Side-chain swaps in a nanobody against a grass agglutinin domain

The target is an agglutinin domain-containing protein from Poaceae.

Target sequence, possibly one domain of the protein: DVSEQKQLPTYLAFKGDNGQFLGAKIVEGYNYLEYSQTDIGDPSVLHKIFANKDGVVRIKSNYFDRFWRRSPNWIWADSSDTTHNNLDTLFKVTTGPDFIALQNLGNNNFCKRLTTEGKTSCLNAGIASITVEARMQCYEPVVS

Starting nanobody, numbered sequentially along the chain: EVQLVESGGGLVQAGGSLRLSCVASGIDLGDNQLAWYRQPPGNERDWVATIIDDETYYADSVKGRFTVSRDNAKNTLYLQMNSLEPEDTATYYCWDGDEKIWGQGTLVTVSS

All structures here are computed models, so every effect on binding is a prediction rather than a measurement.

The first step changes the binder's glutamate 55 to lysine in CDR2 and glycine 97 to leucine in CDR3. Predicted binding is greatly reduced. Neither original residue has a steady contact with the target. Lys55 now hydrogen bonds to the backbone of target Tyr63, Leu97 grazes target Asn31 and Asp78, and the binder's framework Tyr37 gains a hydrogen bond to the backbone of target Glu28. These added contacts do not explain the loss, and the starting design remains the running best.

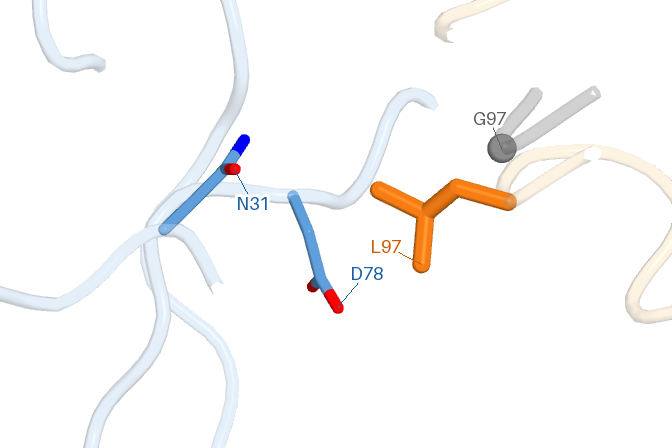
Glycine 97 to leucine near target Asn31 and Asp78, with the old side chain in gray, the new in orange and target residues in blue. Throughout, dashed lines are the polar contacts of just the one model drawn; some don't hold up in repeat predictions, and the text doesn't count them.

Next come glutamine 33 to leucine in CDR1, tyrosine 57 to isoleucine in CDR2 and aspartate 98 to glutamate in CDR3. The variant ranks lower. In the starting design, Gln33 hydrogen bonds to target Asn31, Tyr57 rests on target Ile26 and Asp98 forms a salt bridge with target Arg66. The variant binds in a different predicted pose, with Leu33 against target Tyr11 and Pro43, Ile57 against target Gly41 and Glu98 hydrogen bonded to Tyr11. Leucine cannot make glutamine's side-chain hydrogen bond, which may contribute, but the three swaps cannot be judged separately.

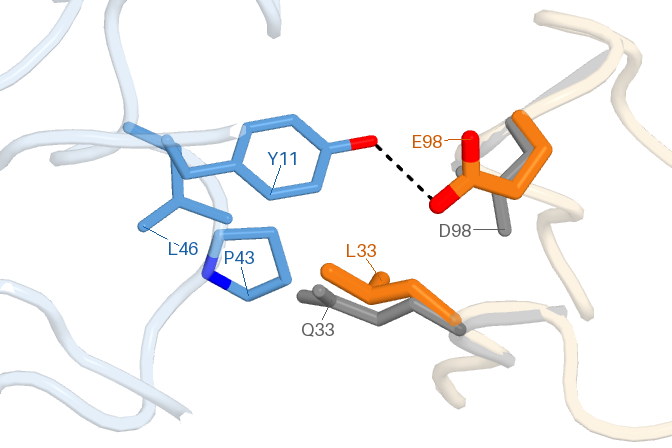
Glutamine 33 to leucine and aspartate 98 to glutamate near target Tyr11, Pro43 and Leu46, with the old binder overlaid on the new pose.

Two CDR2 swaps follow, aspartate 53 to asparagine and tyrosine 57 to phenylalanine. This design comes out ahead in the prediction. Asp53 has no steady partner, whereas Asn53 hydrogen bonds to the backbone of target Tyr63 and Phe64. An amide can donate hydrogen bonds to backbone carbonyls, which a carboxylate cannot. Phe57 keeps the contact with target Ile26 and adds Tyr63 and Phe64, suggesting that a ring without a hydroxyl settles well into this nonpolar patch. The binder's Ile52 also comes to lie against target Arg66. Both swaps are carried forward as the running best.

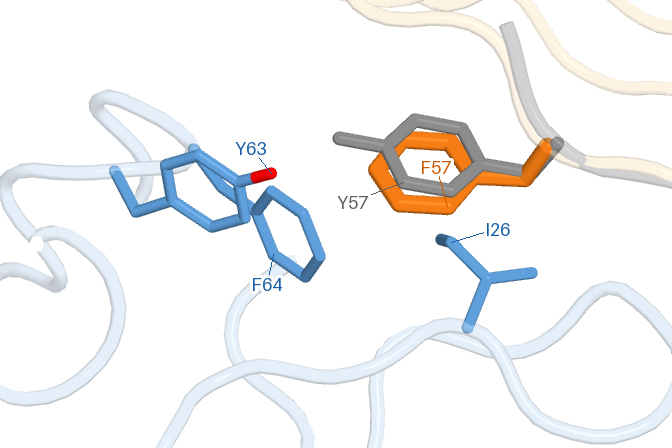
Tyrosine 57 to phenylalanine beside target Ile26, Tyr63 and Phe64.

The next step takes asparagine 32 to tyrosine in CDR1 and aspartate 98 to serine. The result is expected to be a much weaker binder. Asn32 only brushes target Arg66, but Asp98 pairs with its positive charge. Serine is short and neutral, and it finds no steady partner. The nanobody adopts another pose, in which Tyr32 just reaches target Ser144. Losing the salt bridge is a plausible cause, though the bulky new ring could also matter.

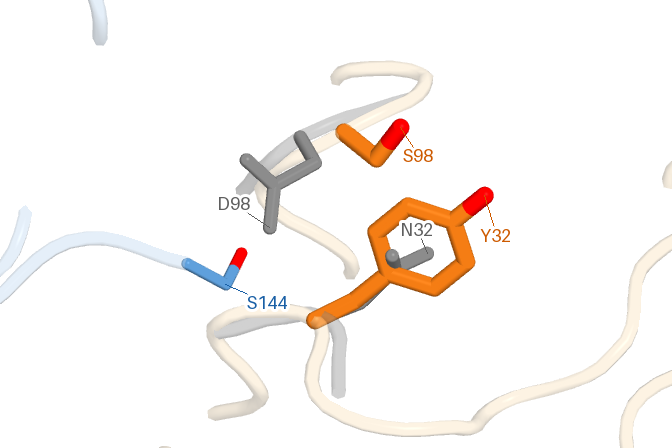
Aspartate 98 to serine and asparagine 32 to tyrosine, with target Ser144 drawn and the old binder overlaid on the new pose.

Aspartate 98 to serine is then paired with asparagine 32 to alanine. Predicted binding is again sharply reduced. Neither new residue holds a contact, and the pose shifts. The binder loses the hydrogen bond from its Asp31 backbone to target Arg66, the packing of Ile52 on Arg66 and that of Phe57 on target Phe64. Since a small residue at 32 fares poorly too, bulk alone cannot explain both results. Suspicion falls on the missing salt bridge, although both variants also give up Asn32.

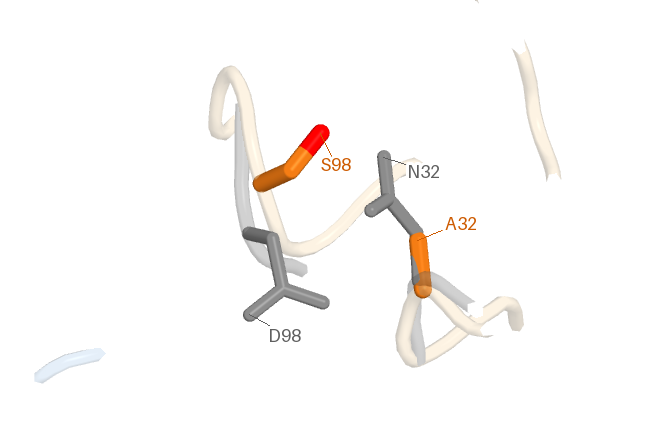
Aspartate 98 to serine and asparagine 32 to alanine, with the old binder overlaid on the new pose and no target residue near enough to draw.

Now asparagine 32 to isoleucine is combined with threonine 50 to methionine in CDR2. The design ranks far lower. Ile32 skims target Arg66 much as asparagine does. Where Thr50 hardly reaches target Ile26, the longer Met50 lies against Ile26 and Gly29. The binder's Tyr37 gains a hydrogen bond to the Gly29 backbone and its Lys100 a salt bridge with target Asp78, while Ile52 leaves Arg66. The contacts offer no clear reason for so large a drop.

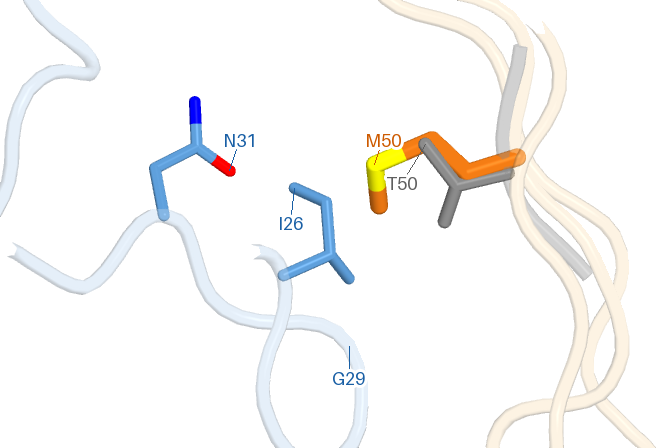
Threonine 50 to methionine near target Ile26, Gly29 and Asn31.

The following step makes threonine 50 to isoleucine and aspartate 98 to glutamine. Together they are expected to hurt badly. No reliable pose emerges, so there are no new contacts to read. Glutamine lacks the charge that Asp98 offers target Arg66, and isoleucine replaces a small polar side chain at the edge of target Ile26 with a larger nonpolar one. Either could be responsible.

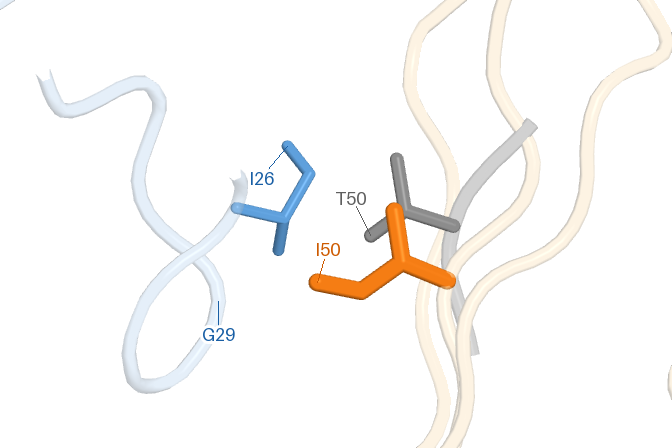
Threonine 50 to isoleucine near target Ile26 and Gly29.

In CDR2, the next swaps are glutamate 55 to tyrosine and phenylalanine 57 to arginine. This variant comes out behind in the prediction. In the running best, Glu55 rests on target Tyr63 and Phe57 covers target Ile26, Tyr63 and Phe64. Tyr55 takes over that whole patch and hydrogen bonds to the Ile26 backbone. Arg57 also packs and hydrogen bonds at Ile26, but brings its positive charge close to target Lys25. Meanwhile the binder's Ile52 leaves target Arg66, and Asn53 loses its bond to the Phe64 backbone. Repulsion and these losses may outweigh what the tyrosine supplies.

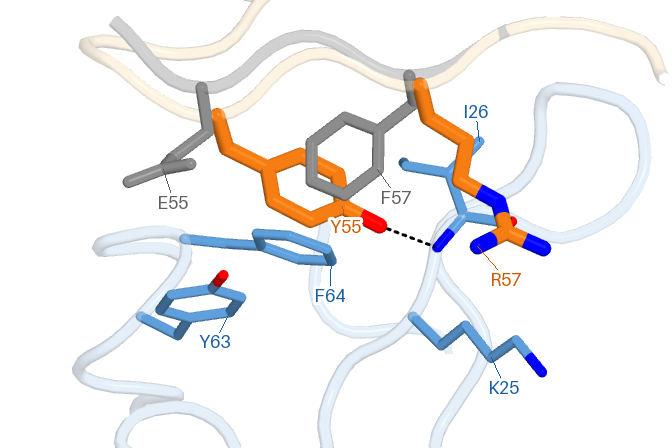
Phenylalanine 57 to arginine and glutamate 55 to tyrosine among target Lys25, Ile26, Tyr63 and Phe64.

Threonine 50 to isoleucine returns, this time with aspartate 98 to tryptophan. Predicted binding is heavily reduced, and the nanobody cannot be placed with confidence. An indole ring can stack against arginine, but it cannot reproduce the salt bridge from Asp98 to target Arg66. Because Ile50 accompanies both the glutamine and the tryptophan, its share of the damage remains unknown.

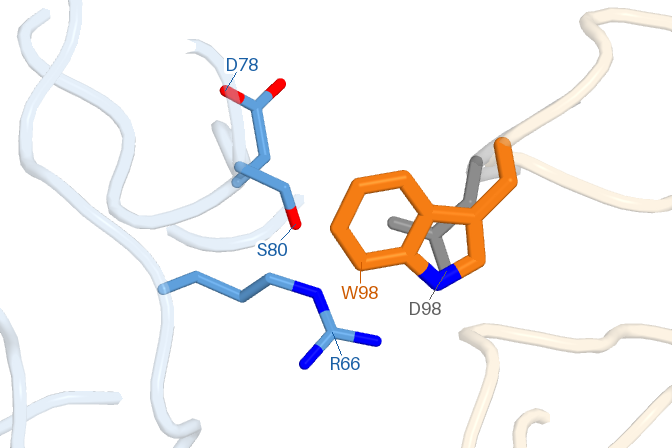
Aspartate 98 to tryptophan near target Arg66, Asp78 and Ser80, with the variant placed on the earlier design's pose.

Then each CDR receives a swap: aspartate 31 to leucine, phenylalanine 57 to histidine and aspartate 98 to threonine. The variant ranks far below the running best and has no dependable pose. The binder's Asp31 sits close to the like charge of target Asp65 while its backbone hydrogen bonds to target Arg66, so a neutral residue might relieve some repulsion. However, histidine is more polar than the ring that covers target Ile26, Tyr63 and Phe64, and threonine cannot pair its charge with Arg66, having none. Any relief is probably swamped.

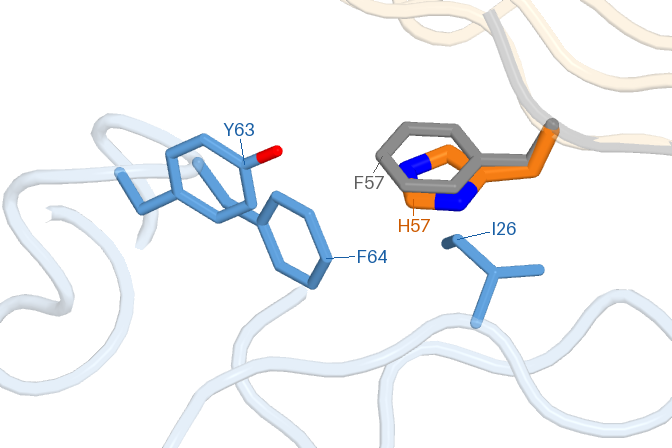
Phenylalanine 57 to histidine near target Ile26, Tyr63 and Phe64, with the variant placed on the earlier design's pose.

The next pair is glutamine 33 to asparagine and isoleucine 52 to leucine. A much weaker binder is predicted. Gln33 hydrogen bonds to target Asn31, and Ile52 lies against target Phe64 and Arg66. In the shifted pose, Asn33 only grazes target Leu46, Leu52 meets target Val142 and the binder's Phe57 loses Phe64. Asparagine keeps the amide but is one carbon shorter, while leucine keeps the volume but moves the branch. Reach and shape seem to matter even when the chemistry is conserved.

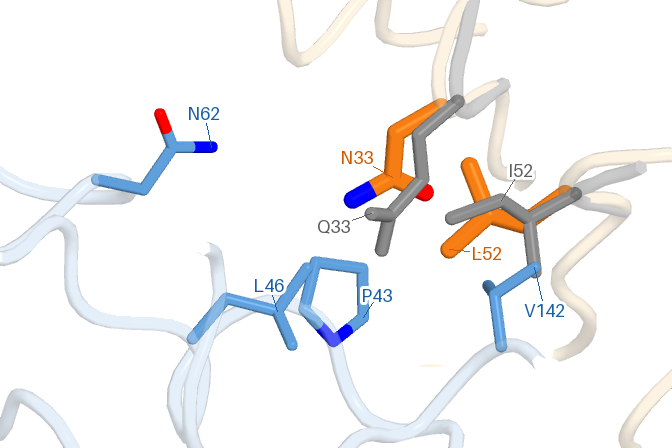
Isoleucine 52 to leucine and glutamine 33 to asparagine near target Pro43, Leu46, Asn62 and Val142, with the old binder overlaid on the new pose.

Another step changes asparagine 53 to arginine and phenylalanine 57 to methionine. The prediction puts it far behind, with no trustworthy pose. Asn53 bonds to the backbone of target Tyr63 and Phe64 at short range, and arginine may be too long to do the same. Methionine is nonpolar, but lacks the flat face that Phe57 presents to those rings and to target Ile26.

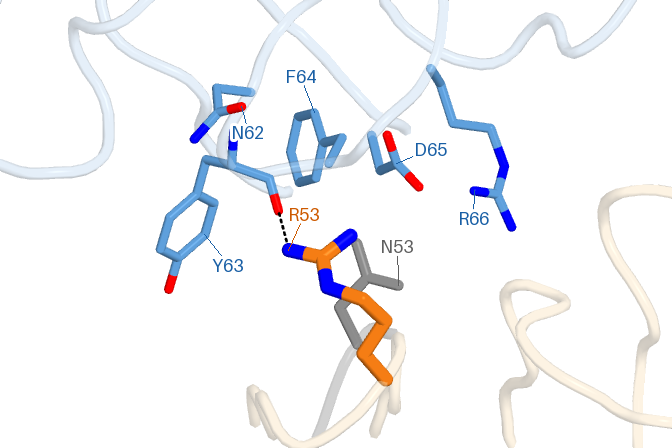
Asparagine 53 to arginine near target Asn62, Tyr63, Phe64, Asp65 and Arg66.

Isoleucine 52 to valine is next, together with lysine 100 to arginine in CDR3. Predicted binding is improved. Val52 keeps the contact with target Phe64 and lets go of target Arg66. Its neighbor Asn53 trades the hydrogen bond to the Phe64 backbone for one to the backbone of target Asn62, and now packs against Phe64. Neither lysine nor arginine at 100 has a steady contact here. A smaller side chain with the same beta branch may let CDR2 settle better, but neither swap is tested alone. Both join the running best.

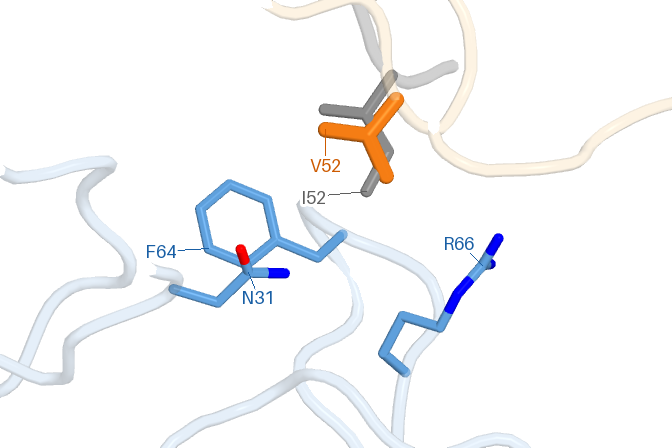
Isoleucine 52 to valine near target Asn31, Phe64 and Arg66.

From this design, the next step makes aspartate 31 to alanine and asparagine 53 to tyrosine. The variant ranks much lower. In the running best, the Asp31 backbone bonds to target Arg66, while Asn53 bonds to the backbone of target Asn62 and Tyr63 and nestles against Phe64 and Asp65. The variant sits differently, with Tyr53 on target Ser144 and Ala31 just brushing it. Alanine could in principle keep a backbone bond, so replacing the compact amide with a large ring is the likelier cause.

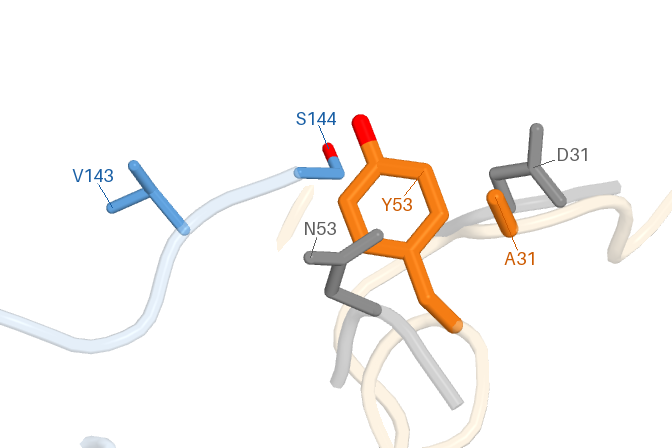
Asparagine 53 to tyrosine and aspartate 31 to alanine near target Val143 and Ser144, with the old binder overlaid on the new pose.

Asparagine 32 to aspartate then accompanies phenylalanine 57 to tyrosine, which restores the starting residue there. The pair is expected to hurt considerably. The pose shifts, taking residue 57 from target Ile26, Tyr63 and Phe64 to Gly41 and Val142, and residue 32 from the edge of target Arg66 to that of Ser144. The binder's Asn53 loses target Asn62 and Phe64, and Glu55 loses Tyr63. This fits a preference for phenylalanine at 57, although the new charge at 32 may share the blame.

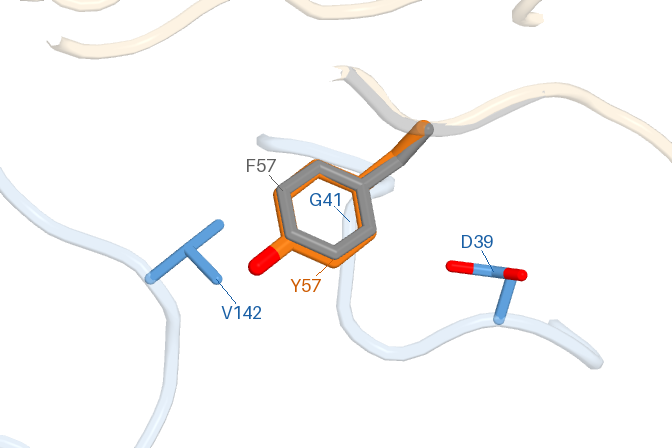
Phenylalanine 57 to tyrosine near target Asp39, Gly41 and Val142, with the old binder overlaid on the new pose.

The next step combines leucine 29 to isoleucine in CDR1 with glutamate 55 to lysine and glycine 97 to leucine. It is expected to be a stronger binder. Residue 29 has no steady target contact before or after. Lys55 keeps the packing of Glu55 on target Tyr63 and adds a hydrogen bond to its backbone, which lysine's amino group can donate. Leu97 rests on target Asp78, where glycine makes no steady contact. These two swaps ranked far lower in the first step, so their effect appears to depend on context, whether from Ile29 or from the swaps adopted since. All three enter the running best.

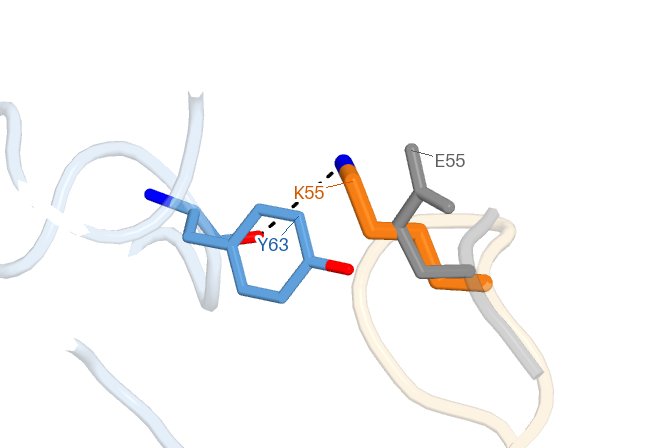
Glutamate 55 to lysine beside target Tyr63.

Then come glutamine 33 to leucine, valine 52 to methionine and aspartate 98 to tyrosine. Predicted binding is greatly reduced, and no convincing pose is found. The swaps remove the amide that bonds to target Asn31, the compact side chain on target Phe64 and the charge that pairs with target Arg66. Any of these losses could account for the result.

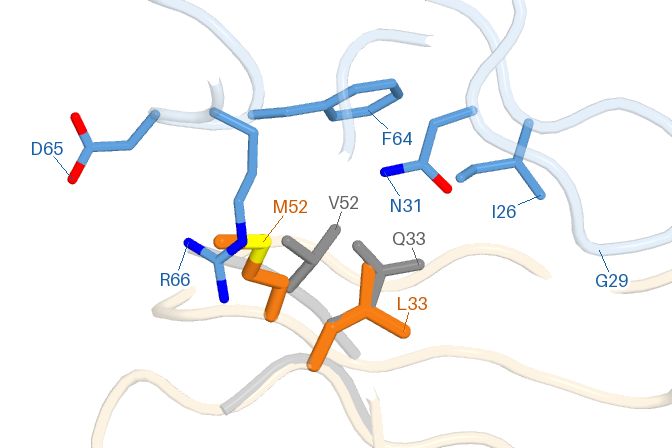
Glutamine 33 to leucine and valine 52 to methionine near target Ile26, Gly29, Asn31, Phe64, Asp65 and Arg66, with the variant placed on the earlier design's pose.

The overall best therefore carries Ile29, Val52, Asn53, Lys55, Phe57, Leu97 and Arg100. It ranks far higher than the starting design, and its interface is predicted with confidence.

Its sequence is: EVQLVESGGGLVQAGGSLRLSCVASGIDIGDNQLAWYRQPPGNERDWVATIVNDKTFYADSVKGRFTVSRDNAKNTLYLQMNSLEPEDTATYYCWDLDERIWGQGTLVTVSS

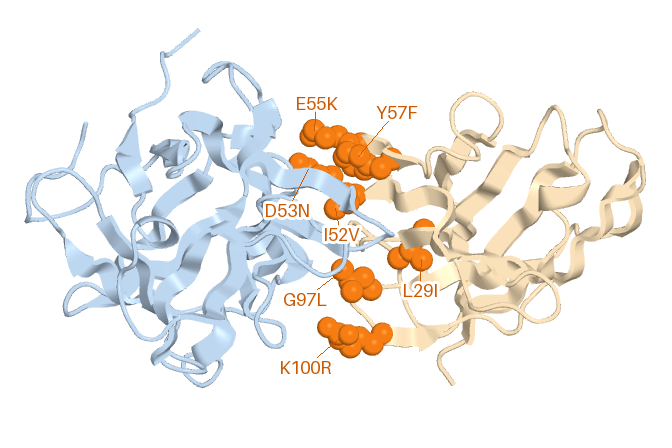
The final complex, with the target in pale blue, the binder in pale orange and side chains that differ from the start as orange spheres.

The predictions favor a binder whose CDR2 fits the target's Asn62 to Phe64 loop and nearby Ile26. That means a nonpolar ring, phenylalanine, at 57, a small branched residue at 52 and a compact hydrogen bond donor at 53. Framework Trp47, never swapped, covers target Ile26, Glu28 and Gly29. On the polar side, they favor Gln33 reaching target Asn31, and Asp98 and the Asp31 backbone holding target Arg66 on its strand. Lys55 on target Tyr63 and Leu97 on target Asp78 suit the final design but not the starting one. Arg100 ends up near the like charge of target Arg69, so its value is uncertain.

The predictions argue against replacing Asp98, Gln33 or Asn32, enlarging residues 50, 52 or 53, and placing a positive charge at 57 beside target Lys25. Since every swap comes with others, these are patterns across variants, and none is established for a single residue.